# Editing a minibinder against ADP-ribosylarginine hydrolase

The target was ADP-ribosylarginine hydrolase.

Target sequence: MDCTVDHYTTGMLLSAAGDALGYRNQLWEYNQSGPAIHQELQELGGLKNIKVELPDWPVSDDTVLHLATAEALATAKDGEELLHEVAFRYVEGMKDMEGRKPGPSSILGISQLRPGTEGGYRVPYNPEATGCGAAMRSMCIGLRYPHPNQLSSLVGVAVETGRMTHSHPIGFLGAVASALFTAYAVQRRPITTWGLGLLEEACPVAKTFVQSTRYAVTETERDWDYFTEKWKWYLDLRALSSGTGPVNWPDNYGPAERDEAYKSFSLSGWAGRSGHDAPMIALDALLGAGSDWEELMSRAGFHGGDSDSTAVIACCCWGLIHGIDEVPLYNYKNLEYRDRLESVAQKLYVLSH

Starting binder sequence: GDELEELLKKMKELLDKMKELLDDGDFDKDTFKEFRELKQEIIELLVQFFIILTDEDDDEEGREFRRELIEIVRELWEFIREFRRQSRERNQ

Folding the sequences together gives this model.
Amino acid sequence: MDCTVDHYTTGMLLSAAGDALGYRNQLWEYNQSGPAIHQELQELGGLKNIKVELPDWPVSDDTVLHLATAEALATAKDGEELLHEVAFRYVEGMKDMEGRKPGPSSILGISQLRPGTEGGYRVPYNPEATGCGAAMRSMCIGLRYPHPNQLSSLVGVAVETGRMTHSHPIGFLGAVASALFTAYAVQRRPITTWGLGLLEEACPVAKTFVQSTRYAVTETERDWDYFTEKWKWYLDLRALSSGTGPVNWPDNYGPAERDEAYKSFSLSGWAGRSGHDAPMIALDALLGAGSDWEELMSRAGFHGGDSDSTAVIACCCWGLIHGIDEVPLYNYKNLEYRDRLESVAQKLYVLSH
Amino acid sequence: GDELEELLKKMKELLDKMKELLDDGDFDKDTFKEFRELKQEIIELLVQFFIILTDEDDDEEGREFRRELIEIVRELWEFIREFRRQSRERNQ
Repeated sequence: MDCTVDHYTTGMLLSAAGDALGYRNQLWEYNQSGPAIHQELQELGGLKNIKVELPDWPVSDDTVLHLATAEALATAKDGEELLHEVAFRYVEGMKDMEGRKPGPSSILGISQLRPGTEGGYRVPYNPEATGCGAAMRSMCIGLRYPHPNQLSSLVGVAVETGRMTHSHPIGFLGAVASALFTAYAVQRRPITTWGLGLLEEACPVAKTFVQSTRYAVTETERDWDYFTEKWKWYLDLRALSSGTGPVNWPDNYGPAERDEAYKSFSLSGWAGRSGHDAPMIALDALLGAGSDWEELMSRAGFHGGDSDSTAVIACCCWGLIHGIDEVPLYNYKNLEYRDRLESVAQKLYVLSH
Repeated sequence: GDELEELLKKMKELLDKMKELLDDGDFDKDTFKEFRELKQEIIELLVQFFIILTDEDDDEEGREFRRELIEIVRELWEFIREFRRQSRERNQ
């Protein structure tokens, strides 16, 4: 029941494995049909027969930037020193992006960072920066600040590191959601409570935090409501507005039906591309899969949307909850950056426990 | 210097091609594929440009190239947003 260093390792490993599996070197990231992906999966012999390794199964920009965030946190710096360290590592991480297709908001934001310079971790407000690029790299913040009395630290770091590329609240509240859900997984908090916790515990702290920074306050207040209104809508849809189950599922919820449902969560019809819906799809998958790794991947990683981004969040939380014993060995044995993922997870465990 | 100018030229040519797709495209399967390929190519050039730029000092030439990078990314964002908007209208 208690979260151990092995759970931390599993969370980081499976986040990256989910990245690679959902990405399949761009082939599945751009496939708009969950049923088609499932058919191709069958042709490969099923998930148990996939060897996640180079060259066919690289991690994407998601894992590169998640490692950058995690390794910055592992330095044990805090405050502005930490923010400069994160900014430095995002700039350095861009050197590892050949073939990985970082999003335009990440490129724009990171190009404007000046690590080490006063205020250099801040970039101009970008009203287009609603993407999932901050959410996909922020799970490790929940590993660093997992305890309930650390919520203010978790939210502050998620907002500030998220705003380095995704200054629109849809974007940076996605980072808050990913970090928070990871911390809730460490706390062993029932998954049915996570969405309400985001709305009632973390979002108000984030709003107050942004005001305290006196940076982009007017723009943030103007653009605030969509994230929370869409999450309230989702919680009502699933009958989770009281923070308890039972979850309200559609009668038929296979891959085709999930493609349509995930589009309905989205900002613009592209499921999982935004900061609000990548964690929402991840939560939906976690609620439905239980302890079944194959079912988790079916729901979080094998759909017609931005499947690597939803997978990184879901698989991190799932690994923290369920451990690695039931995961096919070759889904992670030769995973790109495995040694770095394990090393940073162990360091984050020491810092948080 | 000369590498950054050559990369800028290539990226601007690709943006012109993307604008042609937005203005003249049928928004069929081939249009989506071509737009995606142009987007990928620009992103790869942006990464190369960024790497070279971060190795240079903060002199006036370097600051001008940084302004050019920002403009390319903003224009790319405008084209991506417009492509998504037109795609949604045709799917409705």

All structures and outcomes described here were computed, and none was measured in an experiment.

## Design 1: R36→Q

R36, on the binder's second helix, lay against the target's Y30. Replacing it with glutamine left predicted affinity about the same, and the starting design was retained. Q36 still touched Y30, while the binder's F32 picked up target Q32 and W270. The positive charge was apparently dispensable here.

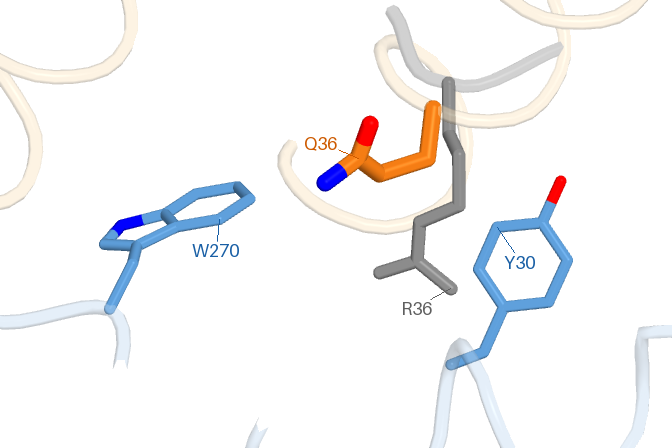
R36→Q beside target Y30 and W270, with the old side chain gray, the new one orange and target residues blue. Each close-up shows one of several predicted models, with close polar atoms joined by dashes; the text counts only contacts that most of the models share.

## Design 2: F50→V

F50, further along helix 2, rested on target M94, I110 and S111. With valine there, predicted affinity rose, and this became the best design so far. V50 kept M94 and S111, the binder shifted, and its V47 and I51 both reached M94. The smaller side chain probably let the helix settle more closely around that methionine.

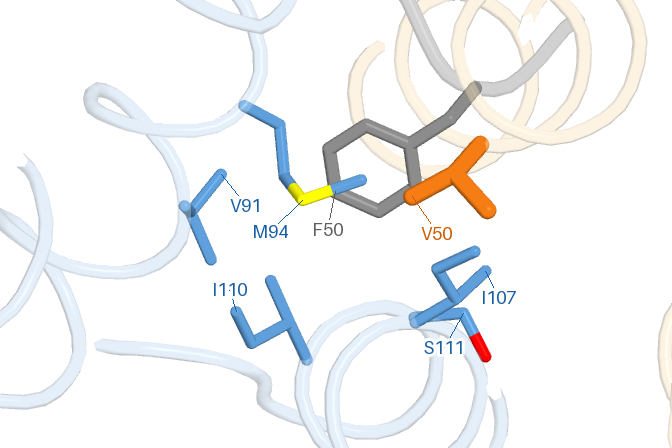
F50→V with target V91, M94, I107, I110 and S111.

## Design 3: D58→Y/R81→T

The binder's loop residue D58 only grazed target R114, and R81 on helix 3 had no lasting target contact in the best design so far. The pair outperformed that design in silico and was carried forward. Y58 lay against R114, whereas T81 found no partner. An aromatic ring makes a good surface for an arginine side chain, a plausible source of the gain, though neither edit was tried alone.

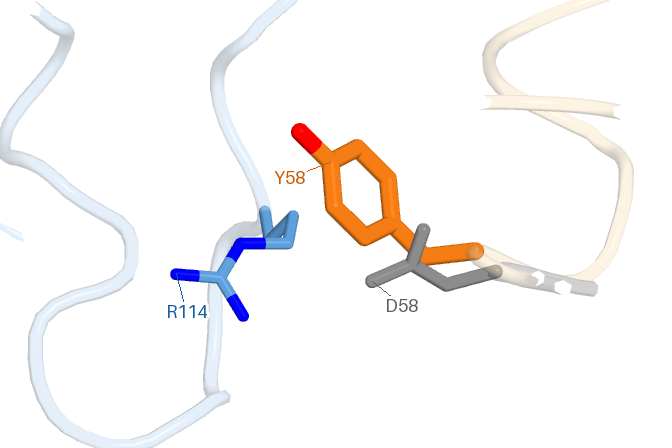
D58→Y beside target R114.

## Design 4: I51→E/R84→W

I51 on binder helix 2 touched target M94 and K95. R84 on helix 3 lay against target Q32 and W270 and hydrogen-bonded to the backbone of G304. Predicted affinity fell sharply, and both edits were dropped. The binder could no longer be placed reliably, so there were no new contacts to read. A carboxylate may have been unwelcome against methionine, and tryptophan may have been a poor substitute for arginine's flexible, hydrogen-bonding reach.

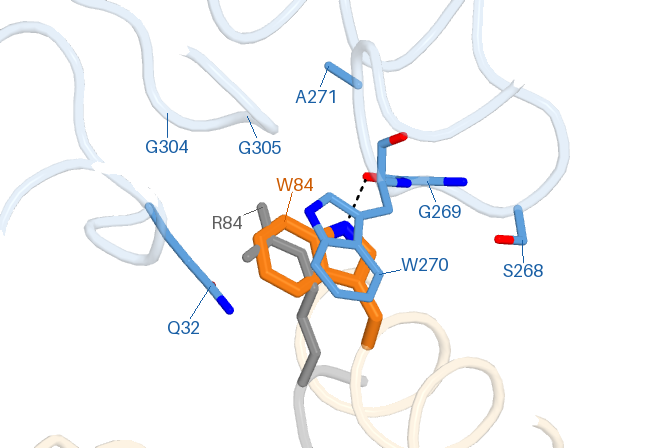
R84→W with target Q32, S268, G269, W270, A271, G304 and G305.

## Design 5: T54→M/Y58→Q

T54 on binder helix 2 contacted target V91 and S111, and Y58 leaned on target R114. This design was expected to be a weaker binder and was set aside. M54 touched the same residues as the threonine, but Q58 had no persistent contact. Losing the ring against R114 was the visible cost, although the bulkier methionine could also have contributed.

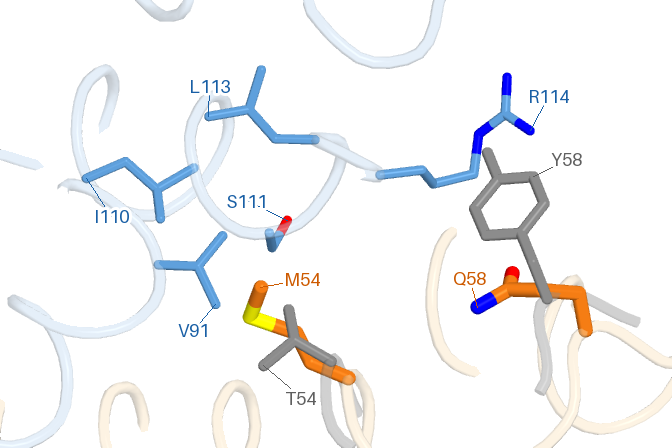
T54→M/Y58→Q with target V91, I110, S111, L113 and R114.

## Design 6: R66→F/F83→L

On binder helix 3, R66 hydrogen-bonded to the backbone of target S111, and F83 sat against target Y30. The pair underperformed badly in silico and was discarded. F66 met I107 and S111 but could not supply the hydrogen bond, and L83 lost Y30. The binder shifted, its R63 taking over the bond to S111, while its K39 lost a salt bridge to target E29 and its Y58 left R114. Either edit could have unseated it.

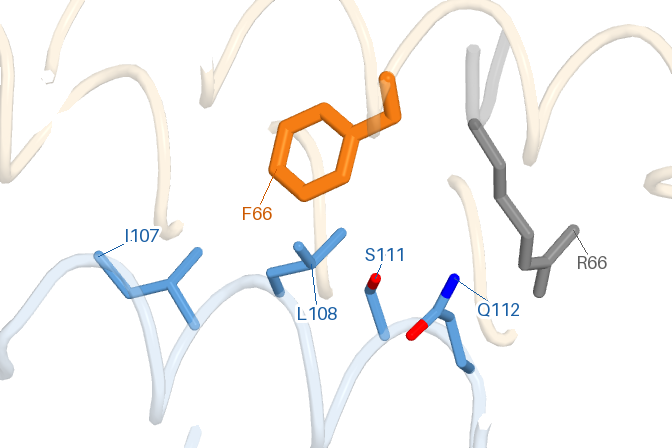
R66→F with target I107, L108, S111 and Q112.

## Design 7: K9→V/R88→F

K9 on binder helix 1 had no regular target contact. R88 on helix 3 hydrogen-bonded to the backbone of target G269 but sat near the positively charged K263. The edits were expected to enhance affinity, giving a new best design so far. F88 lay against target Q32, binder V50 gained target I110, and V9 stayed clear of the target. Trading charge repulsion for a broad ring contact may have outweighed the lost hydrogen bond, though a contribution from V9 could not be excluded.

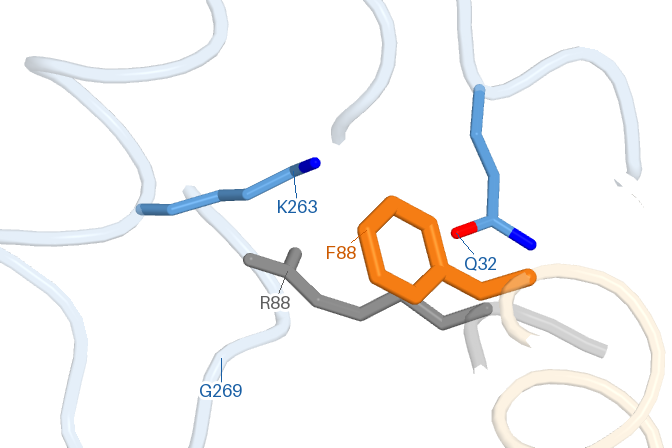
R88→F with target Q32, K263 and G269.

## Design 8: F65→I

F65 on binder helix 3 made no sustained contact with the target. With isoleucine in its place, predicted affinity fell steeply, so the phenylalanine stayed. I65 also lacked a target partner. Elsewhere, binder V50 lost target I110, and binder Q40 gained a hydrogen bond to the backbone of target R100. These small changes did not explain the drop; perhaps F65 supported the binder's own fold.

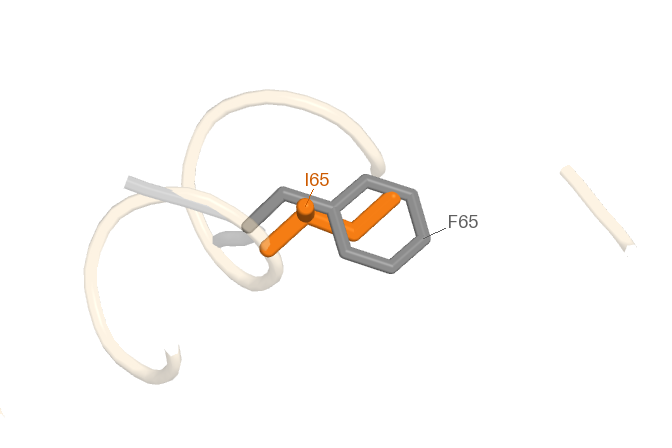
F65→I, with no target residue close enough to be drawn.

## Design 9: Y58→E/F88→V

The binder's Y58 and F88 rested against target R114 and Q32, respectively. The variant was expected to be a much weaker binder and was not kept. E58 formed a salt bridge with R114, but V88 only brushed Q32, and binder R84 lost its backbone hydrogen bond to Q32. An exposed salt bridge competes with water and may have been worth less than the ring contact, consistent with Designs 3 and 5. The smaller side chain at 88 could equally have caused the loss.

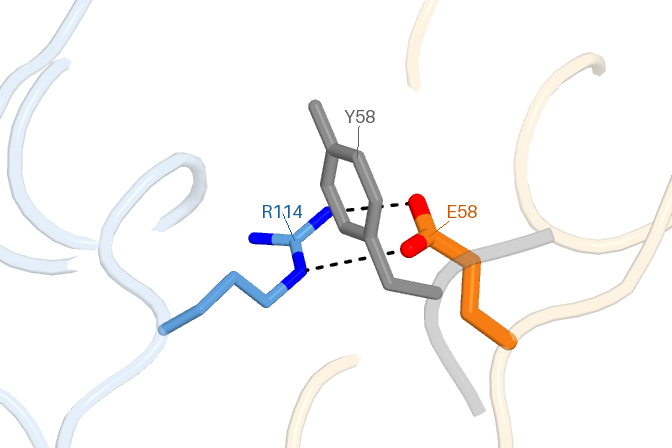
Y58→E beside target R114.

## Design 10: R66→H

Binder R66, hydrogen-bonded to the backbone of target S111, was now changed alone. Histidine was expected to reduce affinity, and the edit was not adopted. H66 preserved the bond and also lay against S111, but binder V50, T54 and Y58 lost target I110, V91 and R114, respectively. The shorter side chain may have held the bond at the expense of neighboring contacts.

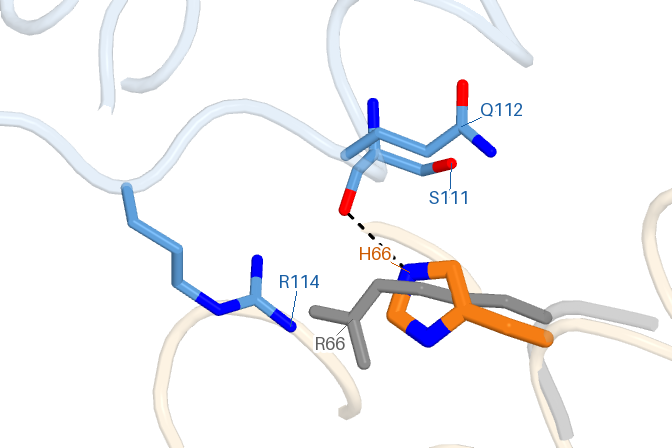
R66→H with target S111, Q112 and R114.

## Design 11: K39→E/R66→H

K39 on binder helix 2 touched target E29 and formed a salt bridge with it, while R66 still bonded to the backbone of target S111. Predicted affinity rose, making this the best design so far. E39 formed a salt bridge with target K101, hydrogen-bonded to Y30 and lay against both, despite the like charge of E29 nearby. H66 hydrogen-bonded to S111 and touched Q112, and binder R36 gained a bond to the backbone of target Q26.

Since R66→H alone had underperformed in silico on the same background, the gain pointed to K39→E, at least alongside histidine. Engaging K101 and Y30 together probably offered more than pairing with E29.

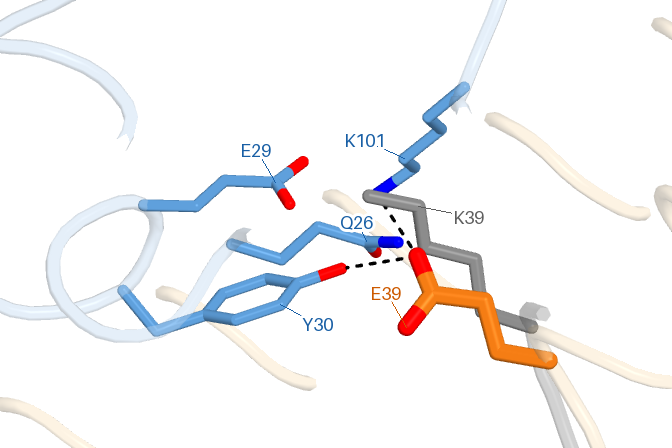
K39→E with target Q26, E29, Y30 and K101.

## Design 12: E13→A/R84→Q

E13 on binder helix 1 had no consistent target partner. R84 touched target Y30, Q32 and W270, bonded to Q32 through its own backbone, and hydrogen-bonded to the backbone of G304. The pair underperformed in silico and was left behind. A13 remained off the interface, Q84 kept only W270, and the binder shifted. Glutamine probably lacked arginine's reach, although position 84 was never changed alone.

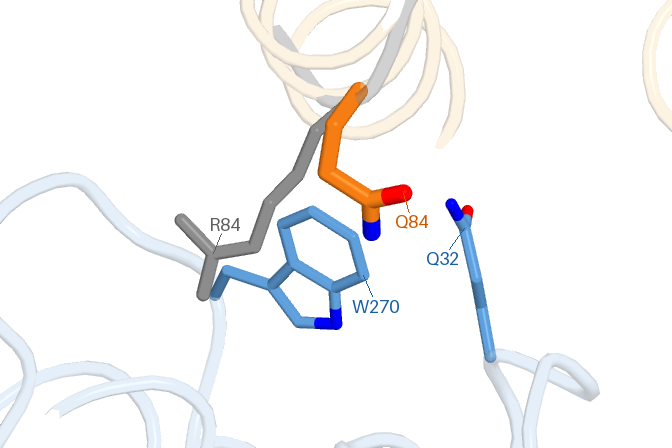
R84→Q with target Q32 and W270, the old binder laid onto the new pose.

## Design 13: I43→Y

I43 on binder helix 2 lay against target K101. Tyrosine left predicted affinity essentially unchanged, so the isoleucine remained. Y43 kept K101, added P102 and hydrogen-bonded to its backbone. There was evidently room for a ring, but the new bond may merely have replaced one to water.

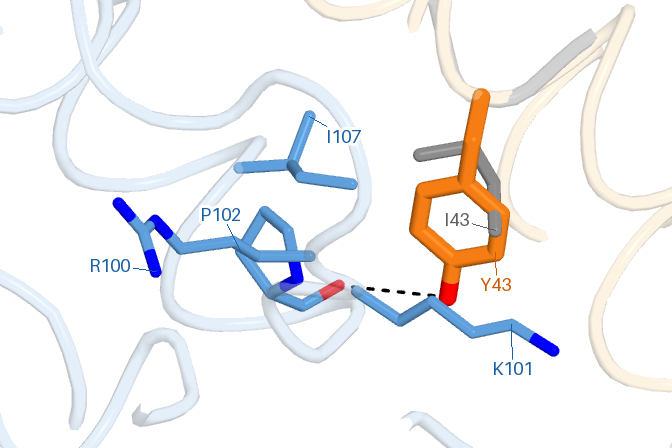
I43→Y with target R100, K101, P102 and I107.

## Design 14: W77→A/E78→F

W77 on binder helix 3 covered target G103, P104 and I107, while its neighbor E78 had no stable target contact. These edits were expected to reduce affinity and were not retained. A77 reached only P104, and F78 found no partner. Binder L46 and L76 picked up target I107 and P104, respectively, but probably could not replace the broad indole surface. Any effect of F78 could not be separated out.

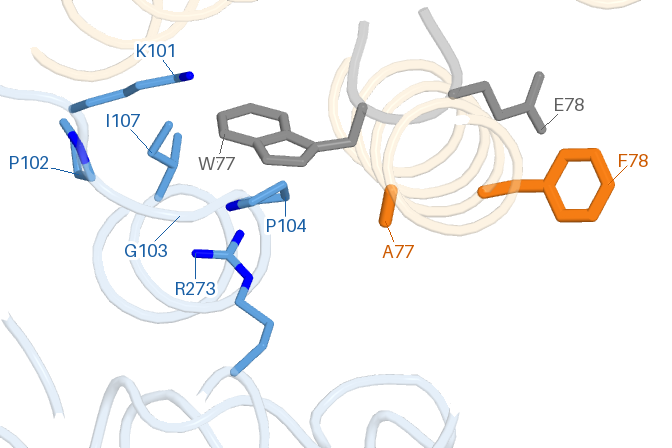
W77→A/E78→F with target K101, P102, G103, P104, I107 and R273.

## Design 15: L53→P

L53 on binder helix 2 hydrogen-bonded through its backbone to target R114. With proline there, predicted affinity fell drastically, and the edit was rejected. No dependable bound arrangement emerged. Proline lacks an amide hydrogen and restricts the backbone, so it probably distorted the helix and the contacts along it.

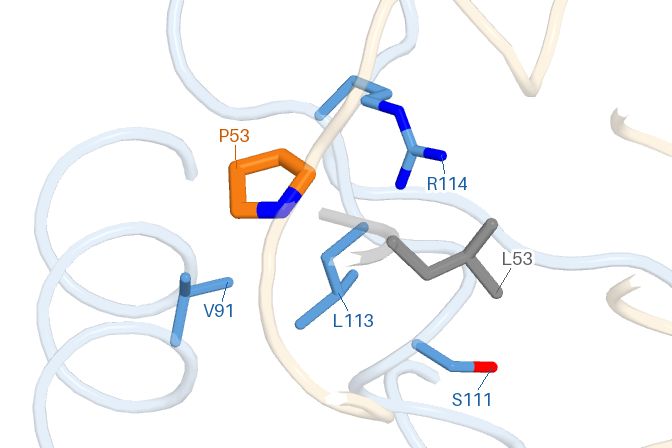
L53→P with target V91, S111, L113 and R114, the variant laid onto the earlier design's pose.

## What this target wants from a binder

The best design overall was Design 11, carrying K9→V/K39→E/F50→V/D58→Y/R66→H/R81→T/R88→F. It was expected to be a far stronger binder than the starting design, and its interface was modelled with confidence.

Final binder sequence: GDELEELLVKMKELLDKMKELLDDGDFDKDTFKEFRELEQEIIELLVQFVIILTDEDYDEEGREFHRELIEIVRELWEFITEFRRQSFERNQ

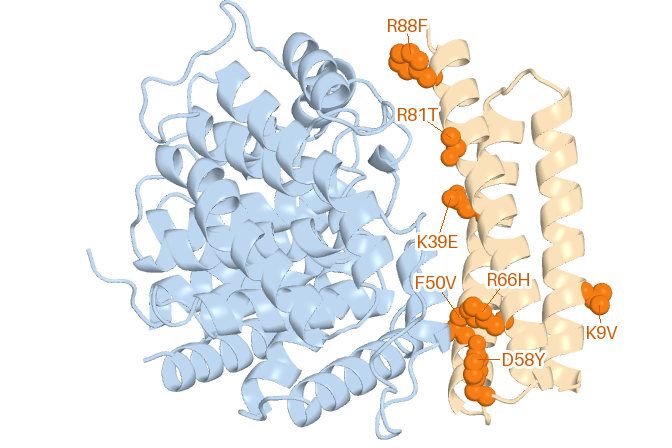
The final complex, with the target pale blue, the binder pale orange and side chains that differ from the start as orange spheres.

Binder helices 2 and 3 carried the interface. The predictions favored compact hydrophobic side chains around target M94, with valine preferred to phenylalanine at binder position 50 and flanked by V47 and I51. At binder position 39 they favored glutamate, reaching target K101 and Y30. Position 66 held a hydrogen-bonding residue facing target S111, though histidine came out ahead only together with E39.

On the less certain evidence of paired edits, the predictions favored aromatic binder residues: Y58 against target R114, W77 over G103, P104 and I107, F83 against Y30, and F88 against Q32. They likewise favored binder R84, reaching target Q32, W270 and the backbone of G304. Binder positions 36 and 43 tolerated the substitutions tried.

The predictions argued against proline at binder position 53, isoleucine in place of F65 despite its lack of target contact, and, more tentatively, a charge at 51. An added salt bridge or hydrogen bond was not in itself enough to raise predicted affinity.